# Side-chain replacements in a minibinder against a Thiocystis violacea GGDEF domain

The target is the GGDEF domain of the uncharacterized 76.5 kDa protein in the phbC 3' region of Thiocystis violacea: GVHGLVIIDVDGSQGILNALGLTATEKLLRELESLLSKTMTPEESATRMDDFRYGLLAKRETLSKLEALASTLCQQLSGLKPQDRDIKLEVSVSVGVGLFDPPADDAFAMVSRAEKAAAGAKSAGGNQAHVWSA

The starting design is a 75-residue minibinder: MRIEIELTEEEWDFLRSQAGLPHDELIEIAAEIIKEKYDYPDEKVEQYAGQIVAFVMATGKKKGTRTIIFKDSDD

Computed backbone of the complex, before any changes:
């Protein structure tokens, strides 16, 4: 199979925090975690890497399927809504994939690739998924 | 089923400080942390420990507690 790190960066995170406050923002992030876990297999794991950044250690059969996962996550997570439906807030994520190809790669290379891909997605306007390429 | 294993900042930092150890020994340390806090079967403890070590080694230091999300077999 193909292994990689999928970084999920919440777009406009300061704006979300300002609009919702700490408690409602954490509830929104718990919903993000729930959706994320639904896409996972038992061979995969995820963690919150920073206040608004998640990492998924993914394993899929092919590169194409890993790319599809990243796109699906971007689409599904960008559908998140605050619990208070009176608050008009658009939530989206920028997703970056960094492949892990041992023995040529180490874990730091995988992370760097994922971070660069996620940053590229955010720079391109967010709400999209990028796979790192040379 | 969604499984969450929480590591304290101290536990996370301790694992990272042991990065010079063989991978098997890192997994044993992570497994002991899990066993102290949770009551999972040994095979699951070993699986979760391996994934936790992978995250600890691959990611940078994070302040506060860290929750690792796993999927326990397809529900």

The site centres on the target strand from Ser45 to Asp50. The binder's second strand pairs with it, Thr67 and Ile69 making backbone hydrogen bonds to target Thr47 and Ala46. The binder's third helix lays Gln51, Phe55 and Thr59 alongside, with Phe55 reaching target Gly55, Leu56 and Leu57. All structures and changes in binding described here are predictions rather than measurements.

## Arg2Gln + Arg66Gln + Lys71Asn

This candidate ranks about level with the start, which remains the parent sequence. On the binder's first strand, Gln2 gives up a salt bridge to target Glu33, but escapes the like charge of target Arg30 and hydrogen-bonds to Ser37. On the second strand, Gln66 only grazes the target, while Asn71 keeps lysine's bonds to the target backbone at Ser37 and Met40.

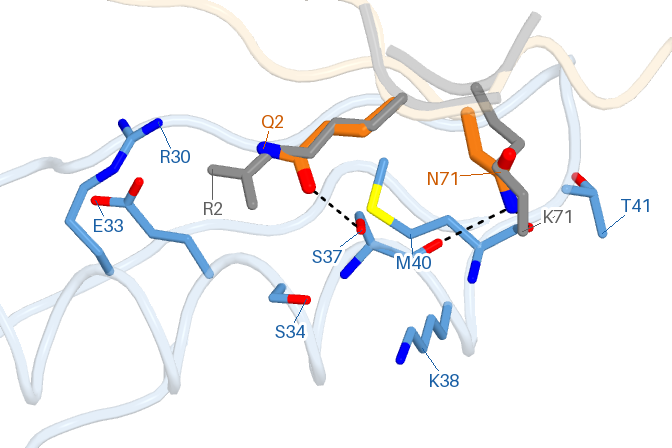
Lys71Asn and Arg2Gln, old side chains gray and new ones orange, with target residues including Arg30, Glu33, Ser37 and Met40 in blue. Here and below, any dashes link polar atoms that lie close in one sampled model; the text goes by what most predictions agree on, which may be fewer bonds.

## Gln51His + Phe55Trp + Thr59Leu

These third-helix replacements rank far better and enter the parent sequence. His51 retains the hydrogen bond to the backbone of target Glu43, adds one to Ser45 and rests against Glu44. Trp55 covers much the same surface as phenylalanine, but also reaches target Leu5 and bonds to Ser45. Leu59, like threonine, lies against target Met49. Rings that both pack and hydrogen-bond plausibly suit this partly polar surface, though no single replacement can take the credit.

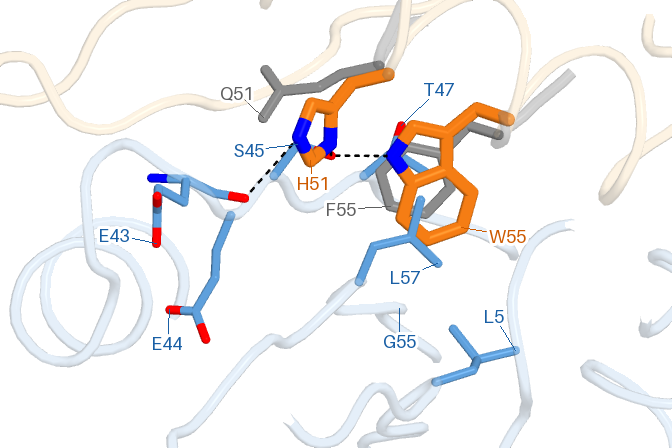
Phe55Trp and Gln51His among target Leu5, Glu43, Glu44, Ser45 and Leu57.

## Gln47Phe + His51Glu + Trp55Asn

Together these are expected to hurt greatly, and the parent sequence stands. Asn55 still bonds to target Ser45, but of tryptophan's broad footprint only target Leu57 remains. Phe47 trades a bond to the backbone of target Pro42 for contact with Glu43. Glu51 gains a salt bridge to target Lys59 but loses the Glu43 backbone bond. The lost aromatic packing is a likely contributor.

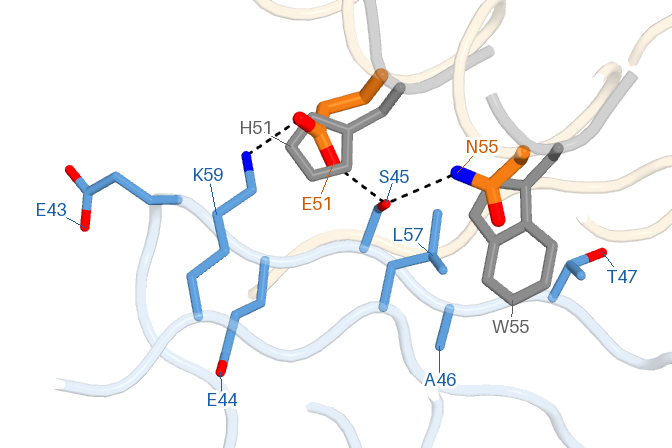
Trp55Asn and His51Glu with target Glu43, Ser45, Leu57 and Lys59.

## Ala58Ile + Arg66Gln + Ile68Val + Lys71Asn

The candidate ranks better, and all four replacements are carried forward. On the third helix, Ala58 scarcely reaches the target, whereas Ile58 settles against its Leu57, Met110 and Val111, probably filling spare hydrophobic space. Gln66 keeps arginine's bond to the backbone of target Arg48 and adds one to Thr47. Val68 loosens contact with target Thr47, and Asn71 preserves lysine's backbone bonds. Their individual shares are unresolved.

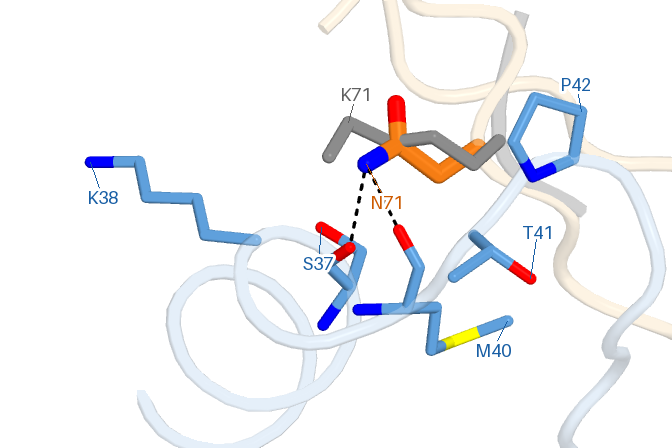
Lys71Asn beside target Ser37, Met40 and Thr41.

## Lys62Leu + Gln66Asn

This pair ranks worse and is dropped. In the binder loop after the third helix, Lys62 bonds to the backbone of target Met49, which a leucine side chain cannot do. Asn66, a methylene shorter than glutamine, loses its hold on target Thr47 and Arg48. Binder Thr65 picks up contacts with both, apparently without compensating.

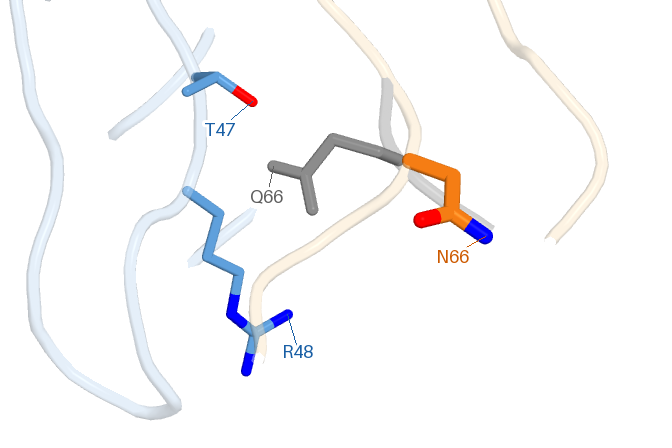
Gln66Asn next to target Thr47 and Arg48.

## Lys62Leu + Asn71Ile

The ranking hardly moves with this pair, so the parent sequence is retained. Leu62 again finds no lasting contact. Ile71 exchanges backbone hydrogen bonds for wider packing, extending to target Thr41 and Pro42. Unless that packing masks a cost of Leu62, the previous setback points toward Asn66.

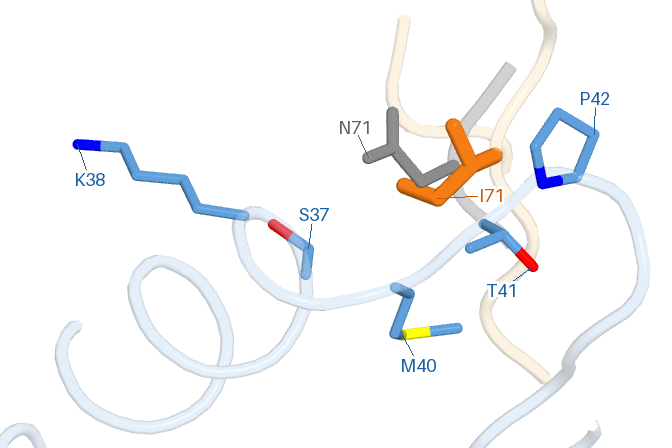
Asn71Ile with target Ser37, Met40, Thr41 and Pro42.

## Arg2Glu + Trp55Ser + Lys62Trp + Asn71Ala

This combination ranks far worse and is set aside. Ser55 bonds to target Thr47 but abandons all of tryptophan's packing, and binder His51 loses its bonds to target Glu43 and Ser45. Ala71 also sheds hydrogen bonds, while Glu2 packs as arginine does. Trp62 finds target Ile7, Met49 and Glu115, but a ring there seems unable to offset the losses around binder position 55.

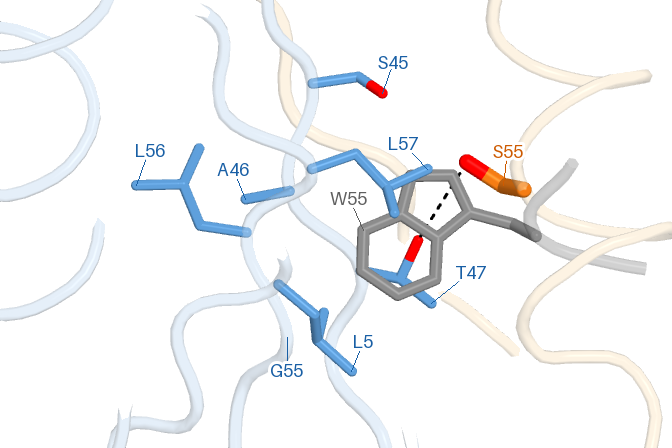
Trp55Ser facing target Leu5, Ser45, Thr47 and Leu57.

## Asp13Asn + Lys62Arg

These replacements are expected to help slightly, and both join the parent sequence. Position 13, on the binder's first helix, has no persistent target contact with either side chain. Arg62 makes the same bond as lysine to the backbone of target Met49, and binder Ile58 slips away from target Met110. The contacts do not explain the gain.

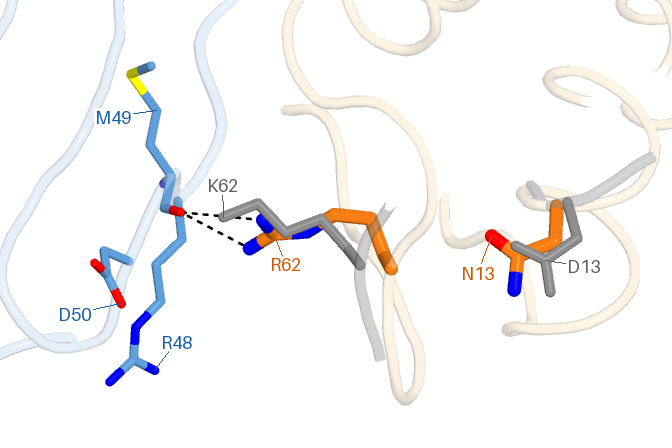
Lys62Arg and Asp13Asn, with target Arg48, Met49 and Asp50.

## Gln47Leu + His51Gln + Gln66Ile + Asn71Lys

Little change is predicted for this set, and it is not adopted. Leu47 loses the bond to target Pro42 and leans on Glu43. Gln51 keeps the bond to target Ser45 but not to Glu43, and Lys71 keeps the one to target Met40. Ile66 forfeits glutamine's hydrogen bonds with no evident net cost, so their loss alone is an uncertain explanation for the Asn66 candidate.

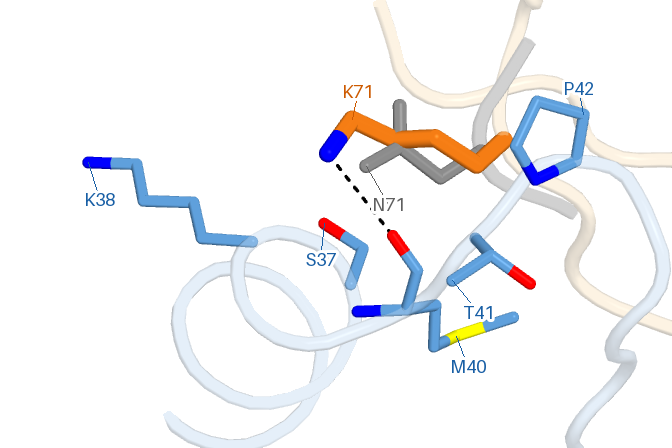
Asn71Lys near target Ser37, Met40 and Thr41.

## Asp42Glu + Leu59Thr + Val68Ile + Asn71Lys

This candidate ranks about the same as the parent sequence, which stays. Binder Glu42, like aspartate, makes no stable contact. Thr59 still meets target Met49, Ile68 regains target Thr47, and Lys71 keeps asparagine's backbone bonds. Leucine therefore appears dispensable at binder position 59 in this setting.

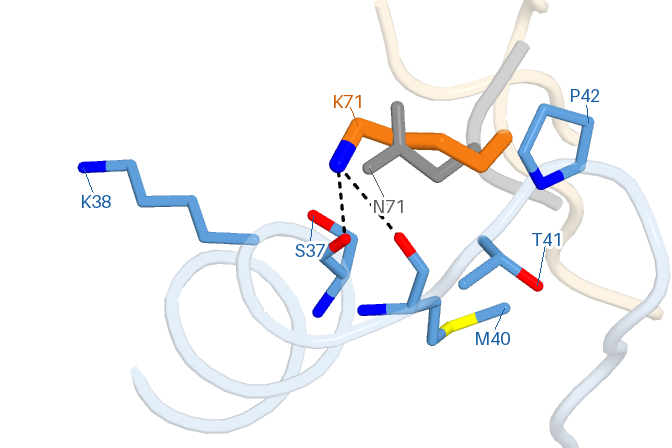
Asn71Lys alongside target Ser37, Lys38, Met40 and Thr41.

## His51Tyr + Ile58Trp + Thr67Ser

These three are expected to hurt substantially, and none is kept. Tyr51 bonds to the backbone of target Pro42 in place of histidine's bonds to Glu43 and Ser45. Trp58 reaches target Phe100, Ala107 and Met110 but leaves Val111, while Ser67 preserves the strand pairing. Binder Gln47 and Arg62 lose their bonds to the target backbone, suggesting that the larger rings disturb how the helix sits.

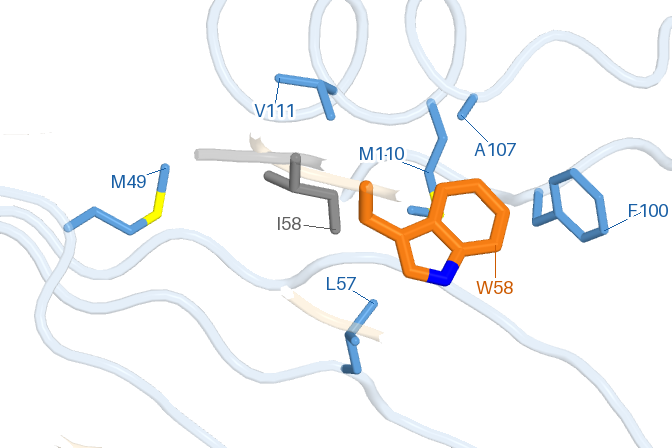
Ile58Trp among target Leu57, Phe100, Ala107, Met110 and Val111.

## Trp55Phe + Asn71Lys

The pair is expected neither to help nor to hurt appreciably, leaving the parent sequence in place. Phe55 loses target Leu5, Met49, Leu56 and the Ser45 hydrogen bond, yet still covers target Ala46, Thr47, Gly55 and Leu57. Lys71 maintains the backbone bonds. Set against asparagine and serine, this suggests that an aromatic ring matters more at binder position 55 than a hydrogen bond. His51, Trp55 and Leu59 have each now been reverted, alongside other replacements, with little effect, so their large joint gain remains unassigned.

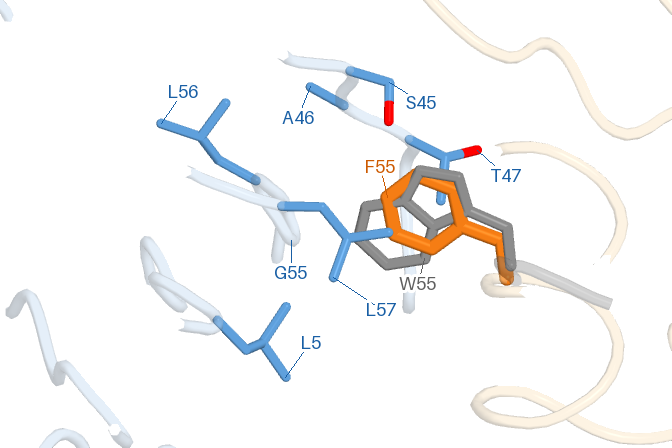
Trp55Phe over target Ser45, Ala46, Thr47, Gly55 and Leu57.

## His51Leu + Gln66Tyr

With these replacements the design ranks far worse and is discarded. Leu51 touches target Ser45 but cannot hydrogen-bond to it or to Glu43. Tyr66 only brushes target Thr47 and Arg48, and binder Arg62 loses its bond to target Met49. Since the Ile66 candidate tolerates losing glutamine's bonds, suspicion falls on Leu51, although tyrosine's bulk may contribute.

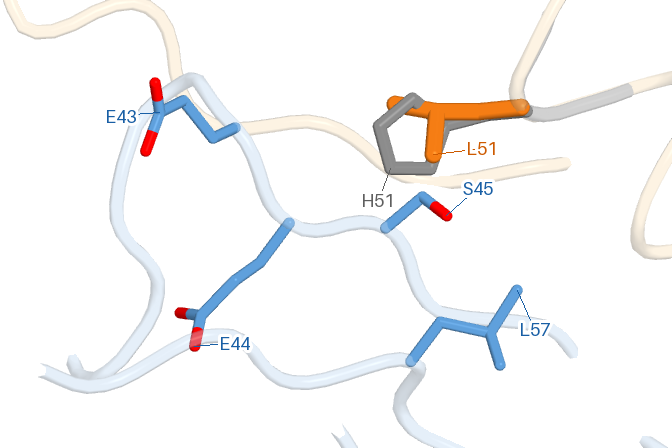
His51Leu with target Glu43, Glu44, Ser45 and Leu57.

## Lys61Pro + Arg62Lys + Asn71Phe + Ser73Pro

This set ranks roughly even with the parent sequence and is not carried forward. In the binder's loops, Pro61 makes no regular contact, Lys62 keeps the bond to target Met49, and Pro73 sits more fully against target Pro42. Phe71 swaps hydrogen bonds for packing along target Met40, Thr41 and Pro42, much as isoleucine does.

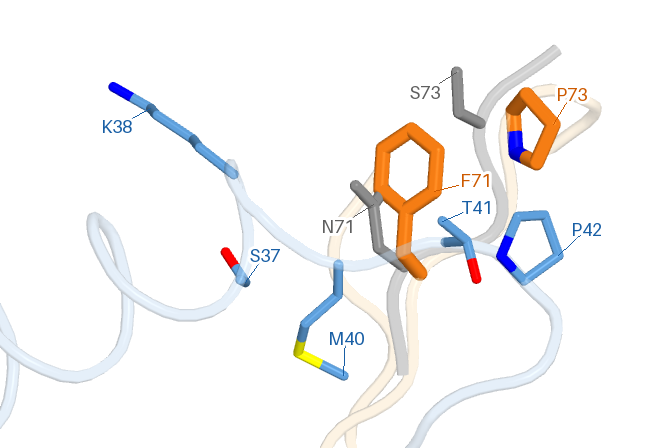
Asn71Phe and Ser73Pro beside target Met40, Thr41 and Pro42.

## The resulting design and the target's preferences

The best design overall is the Asp13Asn + Lys62Arg candidate: MRIEIELTEEEWNFLRSQAGLPHDELIEIAAEIIKEKYDYPDEKVEQYAGHIVAWVMILGKRKGTQTVIFNDSDD

It carries Asp13Asn + Gln51His + Phe55Trp + Ala58Ile + Thr59Leu + Lys62Arg + Arg66Gln + Ile68Val + Lys71Asn, ranks far better than the start, and has a confidently predicted interface.

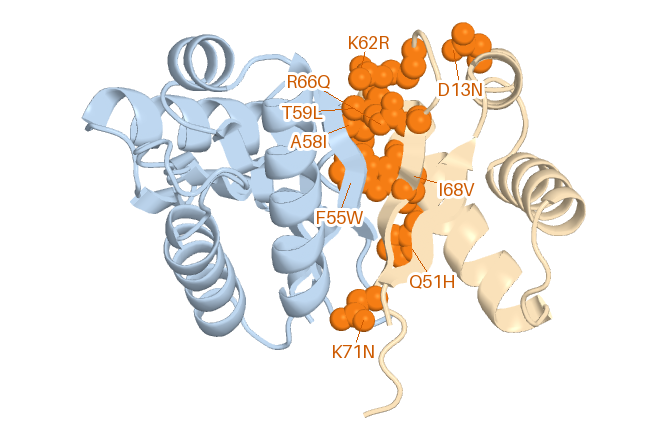
The whole final complex, target pale blue and binder pale orange, with side chains that differ from the start as orange spheres.

The predictions favor a binder strand paired with target Ala46 and Thr47 through positions 67 and 69, with a helix covering the neighbouring surface. On that helix they favor tryptophan or phenylalanine at 55, over target Gly55 and Leu57, and histidine or glutamine at 51, bonding to target Ser45. Isoleucine at 58 appears to suit target Leu57 and Val111, and either leucine or threonine serves at 59. The best design also uses Arg62 and Gln66 to bond to the target backbone, though neither seems essential, and binder position 71 accepts polar or hydrophobic side chains.

The binder choices to avoid, each seen only alongside other replacements, are small polar residues at 55; leucine, tyrosine or glutamate at 51; tryptophan at 58; and possibly asparagine or tyrosine at 66.